The target, a head-tail adaptor protein from Camelimonas: MNATGVNGGGSRRRRIIIEQAVDTPDGAGGFSRVWSPQAAVWASFRLIRAAPRDMADRPALAVVWSVRLRWRDDLDGTRRLRDGARIFTILGGGDPDGRKAWLDVRVEEETA

The starting antibody Fv: VH: EVQLVQSGPELKKPGASVKVSCKASGYTFTSNQMNWVRQAPGQGLEWMGWINTDTGKPTYADDFKGRFVFSLDTSVSTAYLQISSLKAEDTAVYYCERRNVFDNWGQGTLVTVSS VL: DIQVTQSPSSLSASVGDRVTITCITSTDIDKLLNWYQQKPGKVPKLLISGASTLQPGVPSRFSGSGSGTDFTLTISSLQPEDVATYYCLQIWDEPLTFGQGTKVEIK

The predicted pose of the binder on its target:
């Protein structure tokens, strides 16, 4: 079990999984969606928005992170990021300096 | 239809050089990096490395540093593998494969090195 | 480098038999393992990606399972057309490493 740091917004690198949505026939004329692991990459996370923690119910606002990883051109809306059980939906991203060395991806963390 | 079409078989003598081509069609060439995989006769598959089709920067597995060179000509959507100072042990089928697509392989190029 | 140990190296089974092939990795790779089938004289064909995701057009008798370090490819009822060599590939980290292959034959 990997211990995570308590310092939100730090530049600590994590090994994360890039997954692809795959729709497969379910045998009843419809489709089911599964997420297929595609690659493992090193990334650093910086907190943008924390969810309120003191509410009795689930927070209304999602946790949003900025995720920096080595440049790649295959991240789009059909992909998501995963760190163990933690799921991150890609909201958008870009090449921060235009050099195709890095990619900054804004992600929303799904609540379990 | 996405295709990777490789150059034909080569028969070479030890010490010669060979350049294998892998021409891509049916997709934007720079959208996927290109892996190279070797299979010696009767042997398993061996990953050689890959080339970044956007920047041209190669990455080699340790056993393939030196005599093996990956290159590109993006104007014709083609990746190349060049092997210099050929040895008999370089006899193998060489495949190109679209990195992170997983099921898009060239047909393979047999390189035979013999006296 | 991540070592991948595939077993058995060969097997012979009858039509209809359940066949299992295993790959064990030297480090935890989550589910970043693919399975390939290669028939004699043909290019490798992807069967299973991400340990368990069956590829389009692959018969449902093929399945994959496992995570971490232990992975299994299962053919629930072996057919004559399944005669091939099967390879796993770890895609967790470079260098990417194949298992040494399992040759499956009909006895």
């Amino acid at each position: 079990m990997n211990a995570t740091g308590v310092n939100g917004g730090g530049s600590r690198r994590r090994r994360i999984i890039i997954e692809q949505a795959v729709d497969t026939p379910d045998g009843a004329g419809g489709f089911s969606r599964v997420w297929s692991p595609q690659a493992a990459v090193w990334a650093s996370f910086r907190l943008i928005r924390a969810a309120p923690r003191d509410m009795a119910d689930r927070p209304a606002l999602a946790v949003v992170w900025s995720v920096r990883l080595r440049w790649r051109d295959d991240l789009d809306g059909t992909r998501r990021l995963r760190d163990g059980a933690r799921i991150f939906t890609i909201l958008g991203g870009g090449d921060p300096d235009g050099r195709k060395a890095w990619l900054d991806v804004r992600v929303e963390e799904e609540t379990a | 239809e996405v295709q990777l079409v490789q150059s034909g078989p080569e028969l070479k003598k030890p010490g010669a050089s060979v350049k294998v081509s892998c021409k891509a069609s049916g997709y934007t060439f720079t959208s996927n990096q290109m892996n190279w995989v070797r299979q010696a006769p009767g042997q398993g598959l061996e990953w050689m490395g890959w080339i970044n089709t956007d920047t041209g920067k190669p990455t080699y597995a340790d056993d393939f540093k030196g005599r093996f060179v990956f290159s590109l000509d993006t104007s014709v959507s083609t990746a190349y593998l060049q092997i210099s100072s050929l040895k008999a042990e370089d006899t193998a089928v060489y495949y190109c494969e679209r990195r992170n697509v997983f099921d898009n392989w060239g047909q393979g190029t047999l390189v035979t090195v013999s006296s | 480098d991540i070592q991948v140990t595939q077993s058995p190296s060969s097997l012979s089974a009858s039509v209809g038999d359940r066949v299992t092939i295993t790959c064990i990795t030297s480090t935890d790779i989550d589910k970043l393992l693919n399975w390939y089938q290669q028939k004699p004289g043909k290019v490798p064909k992807l069967l299973i990606s991400g340990a368990s995701t069956l590829q389009p057009g692959v018969p449902s008798r093929f399945s994959g399972s496992g995570s971490g370090t232990d992975f299994t490819l299962t053919i629930s009822s072996l057919q004559p057309e399944d005669v091939a060599t099967y390879y796993c590939l770890q895609i967790w980290d470079e260098p990417l490493t194949f298992g040494q292959g399992t040759k499956v034959e009909i006895k």

The site lay mostly on the target's strands, taking in Arg15, Ile17, Gln20, Val22, the stretch from Val34 to Ala40, and Arg70, Arg79 and Arg82, with loop residues Trp71, Asp73 and Asp74. Numbering is sequential along each chain, rather than by an antibody scheme. Every structure and outcome here was computed, and none was checked by experiment.

At the start, light-chain Leu32 and Trp92 both rested on the target's Ile17, while light-chain Asp30 and Asp93 formed salt bridges with its Arg82 and Arg15, respectively. Heavy-chain Phe102 lay against target Gln38, and heavy-chain Asp54 paired with target Lys100. Each mutant was built on, and compared with, the best design so far, which we call the reference.

When light-chain Leu32Phe was applied, predicted binding went down sharply. This CDR-L1 leucine had nestled against the target's Ile17, Pro37 and Ala39, and with phenylalanine the antibody could not be placed reliably. Both side chains are hydrophobic, so the likely trouble was shape, a rigid ring being too much for the space.

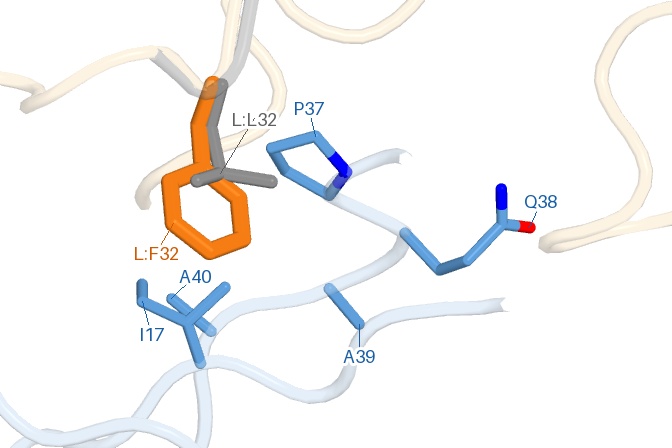
Light-chain Leu32Phe overlaid on the reference pose near target Ile17, Pro37 and Ala39, with the old side chain gray, the new one orange and target residues blue. In every panel, a dashed line is a polar contact in that particular model; the discussion ignores those that don't recur across predictions.

The thing to know about heavy-chain Asn100Ser is that it left the predicted interaction about where it was. In CDR-H3, the asparagine had only grazed the target's Gln38, Arg72 and Asp74. Serine grazed Gln38 alone, and the pose shifted. There had apparently been little to lose, and we kept the reference.

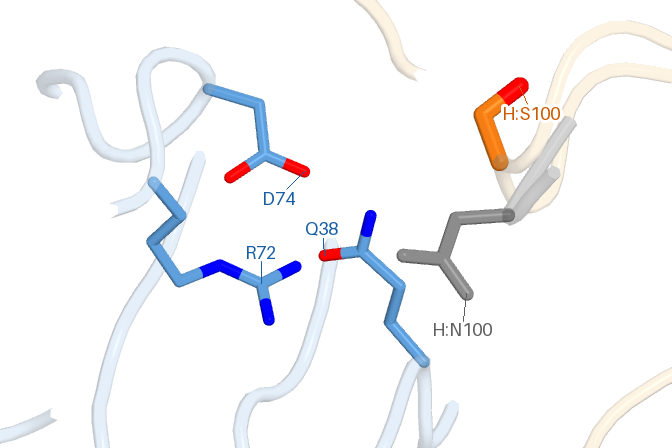
Heavy-chain Asn100Ser with target Gln38, Arg72 and Asp74.

For predicted binding, light-chain Thr53Val was beneficial. The CDR-L2 threonine had leaned on the target's Ser36, whereas valine reached Val22 and Val34 as well. Swapping a hydroxyl for a methyl preserves the shape, and it probably suited those nonpolar neighbours. Elsewhere, light-chain Pro56 settled against target Val22, heavy-chain Phe102 met target Gln20, and heavy-chain Asn100 gained a backbone hydrogen bond with target Gln38. This mutant became the reference.

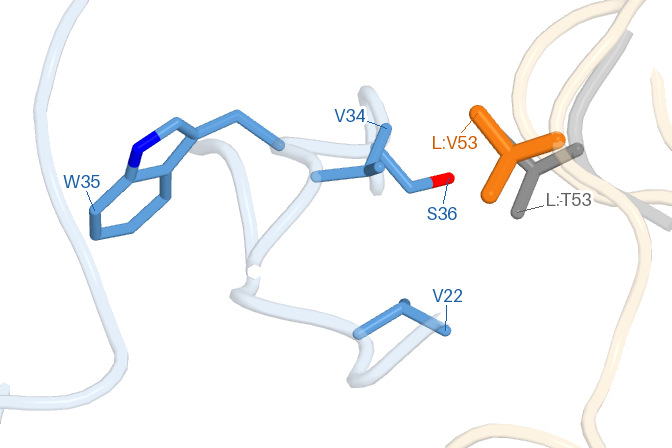
Light-chain Thr53Val with target Val22, Val34 and Ser36.

Once heavy-chain Ser31Glu and light-chain Gly50Glu, Ile91Thr and Asp93Thr were in the sequence, predicted affinity was far lower. No dependable pose emerged. Ser31 had brushed the target's Asp73, and Gly50 its Ser36 and Pro37, so glutamates might have brought charge repulsion at the former and crowding at the latter. The threonines replaced an isoleucine resting on target Gln38 and the salt-bridge partner of target Arg15. We could not separate these effects.

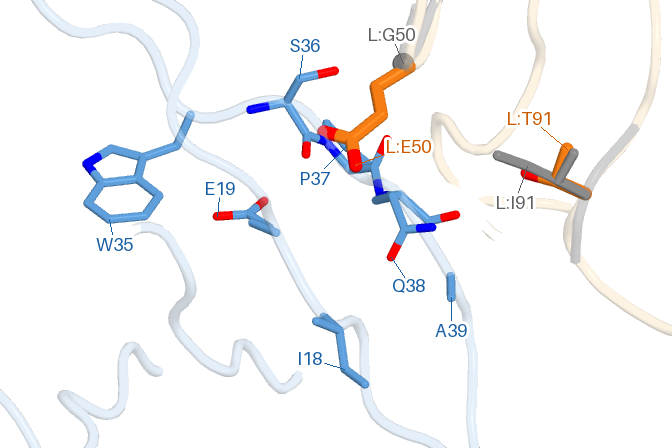
Light-chain Gly50Glu and Ile91Thr overlaid on the reference pose, near target Ser36, Pro37 and Gln38.

According to the prediction, heavy-chain Thr30Val made the antibody worse at holding the target. Both residues at this CDR-H1 position merely skimmed the target's Asp73. Farther away, heavy-chain Phe102 lost its contact with target Gln20, but the local contacts did not explain the decline. The reference stood.

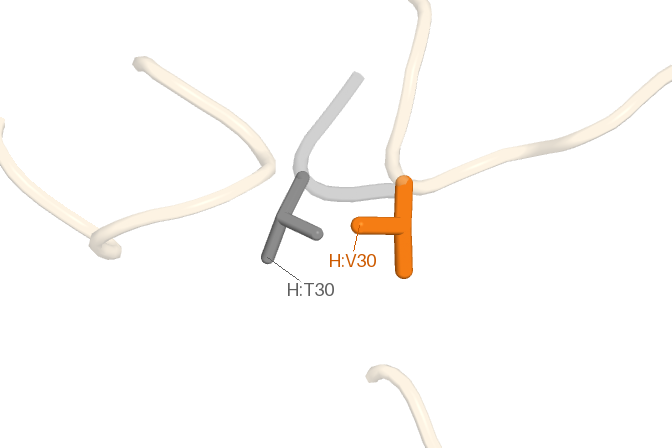
Heavy-chain Thr30Val, with no target residue close enough to be drawn.

Next we evaluated heavy-chain Thr30Val, Asn52Glu and Val101Pro together with light-chain Gln55Leu, and the result was a tighter predicted binder than the reference. In CDR-H3, Val101 had only skirted the target's Gln38, whereas proline sat against its Gln20. Next door, heavy-chain Asn100 exchanged its backbone bond with Gln38 for hydrogen bonds to target Asp74 and Arg79. Light-chain Leu32 gained target Gln38 and let go of Ala40, and heavy-chain Asp54 lost its salt bridge to target Lys100.

Of the other new residues, Val30 still skimmed target Asp73, while Glu52 and Leu55 had no consistent contact, although Gln55 had brushed target Val22. Proline restricts the backbone and may have steadied the loop, but no single mutation could be credited. All four were carried into the new reference, including Thr30Val, which had been unfavorable alone.

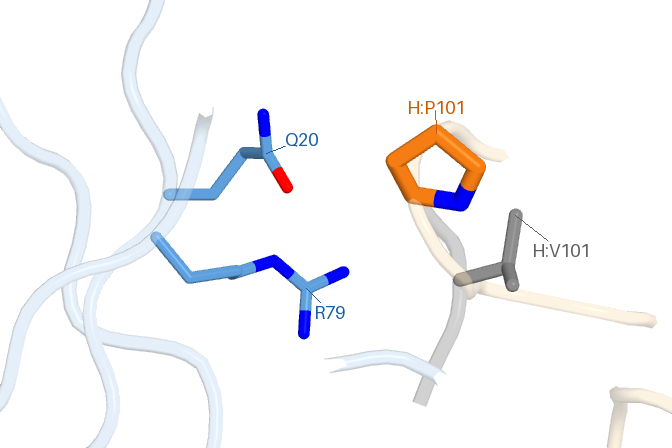
Heavy-chain Val101Pro with target Gln20 and Arg79.

When heavy-chain Pro101Leu was applied along with light-chain Leu32Tyr, Ser49Thr and Asp93Tyr, predicted binding fell steeply. The antibody adopted a different pose, in which Tyr32 hydrogen-bonded to the target's Glu19 and Arg82 and kept Pro37, but left Ile17, Gln38 and Ala39. Leu101 lost target Gln20 and only grazed Gln38. Framework residue Thr49 lacked the serine's hydrogen bond to target Ser36, and Tyr93 found nothing to replace the Arg15 salt bridge. The new hydrogen bonds evidently did not make up for the arrangement that was lost.

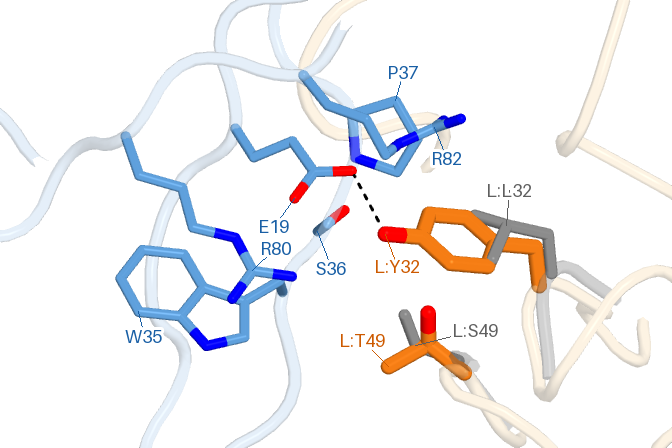
Light-chain Leu32Tyr and Ser49Thr, with the old binder overlaid on the new pose, near target Glu19, Ser36, Pro37 and Arg82.

The thing to know about heavy-chain Val30Ile and Ser31Ile, combined with light-chain Leu32Tyr and Ile91Thr, is that they greatly weakened the predicted interaction. No convincing complex was found. The heavy-chain positions had been marginal, near the target's Asp73, but both light-chain residues had pressed on its Gln38. Given the phenylalanine result, another ring at position 32 was a plausible cause, though it was not isolated here.

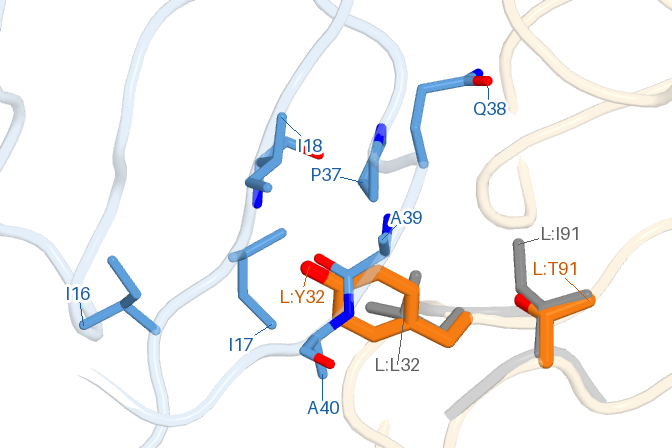
Light-chain Leu32Tyr and Ile91Thr overlaid on the reference pose, near target Ile17, Pro37, Gln38 and Ala39.

For predicted binding, heavy-chain Ser31Asn was essentially neutral. The longer asparagine made fuller contact with the target's Asp73 than serine had, but formed no hydrogen bond with it. Simply touching a charged loop residue seemed to be worth little, and the mutation was not retained.

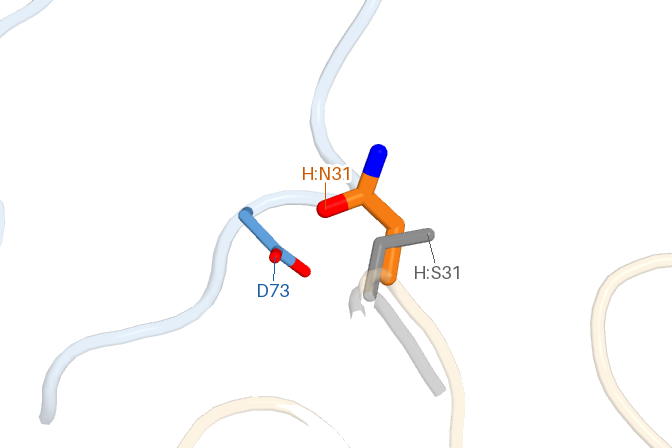
Heavy-chain Ser31Asn with target Asp73.

Once heavy-chain Pro101Leu and light-chain Ser49Thr, Gly50Glu and Val53Ala were in place, expected affinity was much lower. The pose became uncertain. This set removed the proline against the target's Gln20, altered the hydrogen-bond partner of its Ser36, put a charge beside its Pro37, and shortened the valine that had covered its Val22 and Val34. Any of these could have contributed.

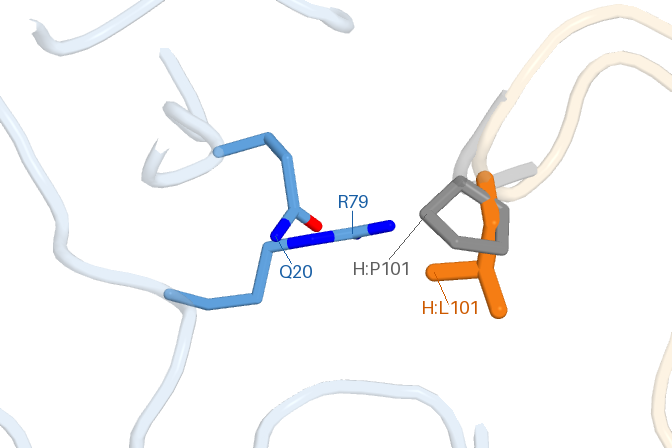
Heavy-chain Pro101Leu overlaid on the reference pose, near target Gln20 and Arg79.

According to the prediction, light-chain Trp92Tyr made the antibody neither appreciably better nor worse at holding the target. In CDR-L3, tyrosine preserved the backbone hydrogen bond to the target's Arg15 and still lay against Arg15 and Ala40. It lost Ile17, as did light-chain Leu32, which picked up Ala40. A smaller aromatic ring apparently sufficed, perhaps because a backbone bond does not require a particular side chain. Tryptophan stayed in the reference.

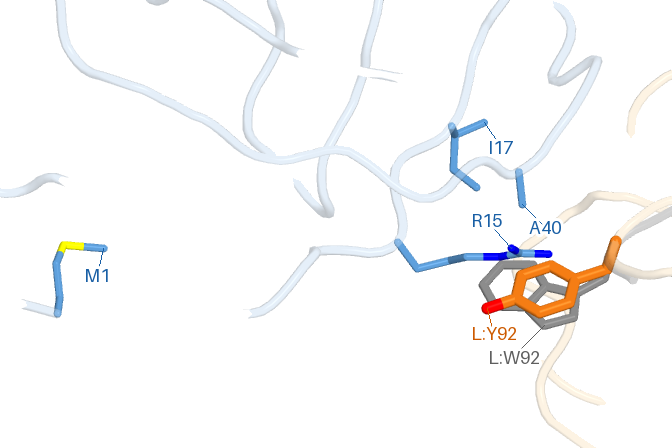
Light-chain Trp92Tyr with target Arg15, Ile17 and Ala40.

We then evaluated light-chain Gly50Tyr, which gave a far looser predicted binder than the reference. The CDR-L2 glycine had lain just within reach of the target's Ser36 and Pro37, and tyrosine left no trustworthy pose. Both mutants carrying glutamate here had also fared badly. Glycine's lack of a side chain probably let the loop approach the strand, so sparse contact did not mean spare room.

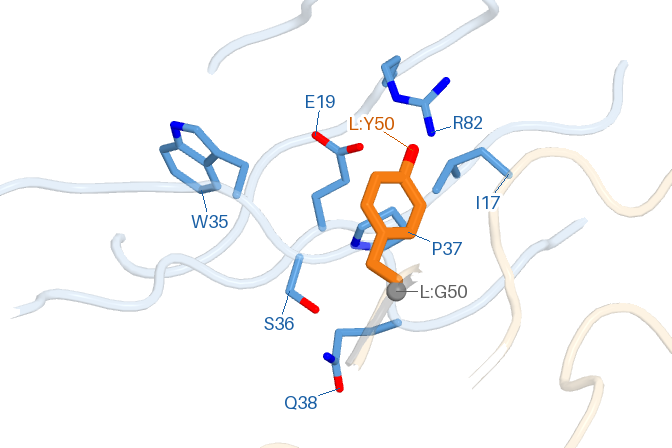
Light-chain Gly50Tyr overlaid on the reference pose, near target Ser36 and Pro37.

When light-chain Asp93Asn was applied, predicted binding stayed roughly flat. The salt bridge to the target's Arg15 became a hydrogen bond, and light-chain Leu32 added a contact with target Ala40. This suggested that a polar partner of the same shape could serve the arginine without a full charge. We kept the aspartate.

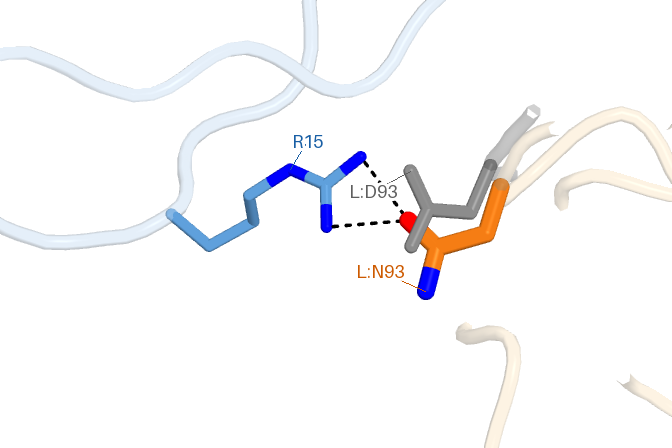
Light-chain Asp93Asn with target Arg15.

The thing to know about light-chain Thr27Phe is that it had little effect on the predicted interaction. Neither residue at this CDR-L1 position engaged the target consistently, although light-chain Leu32 again picked up target Ala40. The ring presumably had no surface to bury itself against, and it was not carried forward.

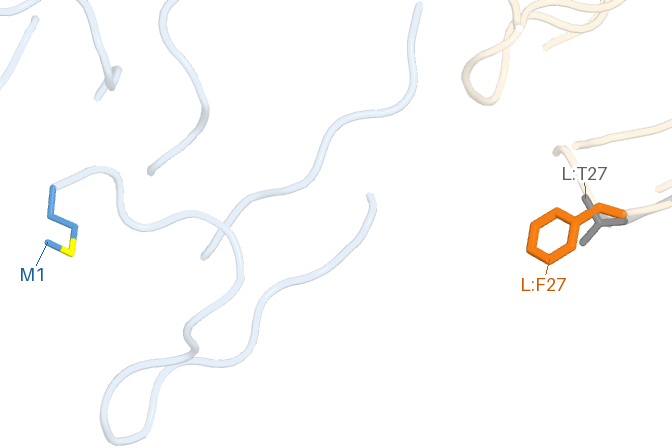
Light-chain Thr27Phe with target Met1.

For predicted binding, heavy-chain Asn100Trp together with light-chain Leu32Ile, Ser49Ile and Val53Asn was strongly detrimental. The complex could not be modelled with confidence. Bulky nonpolar groups replaced the residues that had hydrogen-bonded to the target's Asp74, Arg79 and Ser36, while a polar amide replaced the valine facing its Val22 and Val34. Isoleucine also moved the branch point of the side chain beside target Ile17. Each looked like a mismatch, but their individual costs were unknown.

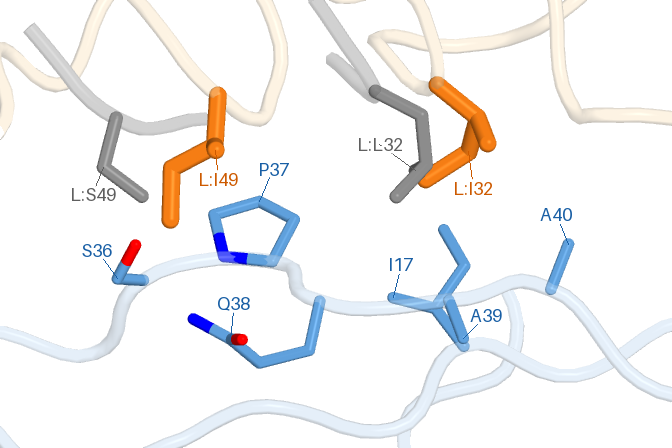
Light-chain Leu32Ile and Ser49Ile with target Ile17, Ser36, Pro37 and Gln38.

Once heavy-chain Pro101Asp was in the sequence, predicted affinity was lower. Aspartate still lay against the target's Gln20, but neighbouring heavy-chain Asn100 lost its hydrogen bonds to target Asp74 and Arg79. Those bonds had also been absent with valine at position 101, which supported the inference that proline held the loop in a shape that presented the asparagine. The reference was unchanged.

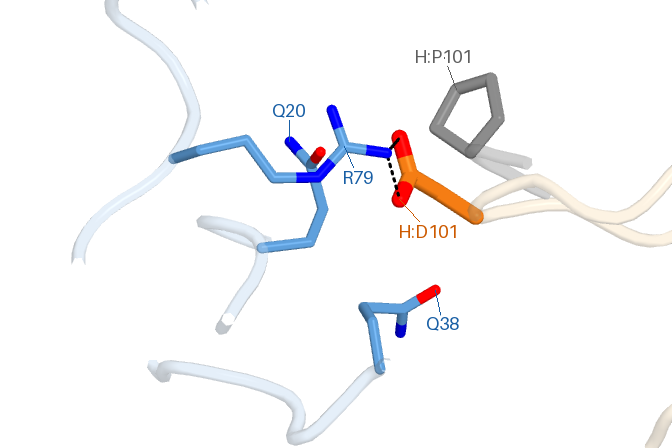
Heavy-chain Pro101Asp with target Gln20, Gln38 and Arg79.

The best design overall therefore carried heavy-chain Thr30Val, Asn52Glu and Val101Pro, with light-chain Thr53Val and Gln55Leu. It was predicted to bind far better than the starting antibody, though its interface was modelled with only moderate confidence. Heavy-chain Asp54 hydrogen-bonded to target Trp71 but sat near the like-charged Asp73, and heavy-chain Lys57 was similarly close to target Arg70.

Its sequence was: VH: EVQLVQSGPELKKPGASVKVSCKASGYTFVSNQMNWVRQAPGQGLEWMGWIETDTGKPTYADDFKGRFVFSLDTSVSTAYLQISSLKAEDTAVYYCERRNPFDNWGQGTLVTVSS VL: DIQVTQSPSSLSASVGDRVTITCITSTDIDKLLNWYQQKPGKVPKLLISGASVLLPGVPSRFSGSGSGTDFTLTISSLQPEDVATYYCLQIWDEPLTFGQGTKVEIK

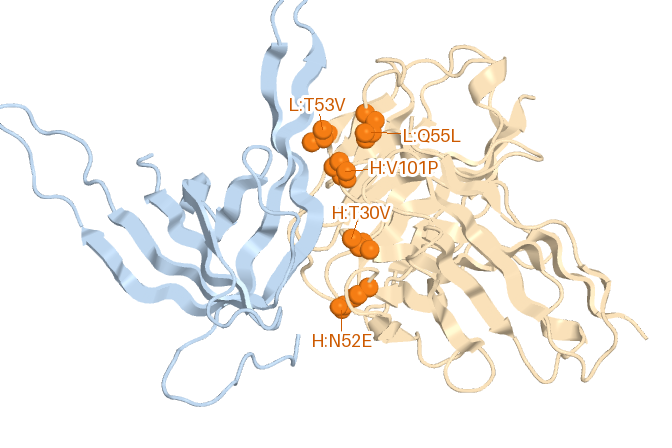
The whole final complex, with the target pale blue, the binder pale orange and side chains that differ from the start shown as orange spheres.

So what did this target want? In the light chain, the predictions favored leucine at 32 against the target's Ile17 and Pro37 to Ala39, glycine at 50, and a small hydrophobic valine at 53 against its Val22 and Val34. They accepted either tryptophan or tyrosine at 92, and either aspartate or asparagine at 93, beside target Arg15. Light-chain Asp30, Ser49 and Ile91 supplied contacts with target Arg82, Ser36 and Gln38, respectively, though none was tested alone.

In the heavy chain, the predictions favored proline at 101 against target Gln20, with Asn100 hydrogen-bonding to target Asp74 and Arg79. They offered little reward for the peripheral changes at heavy-chain 31 and light-chain 27. They argued against aspartate at heavy-chain 101 and, most strongly, against aromatic bulk at light-chain 32 or 50, where the fit to the target's strands appeared to leave little room.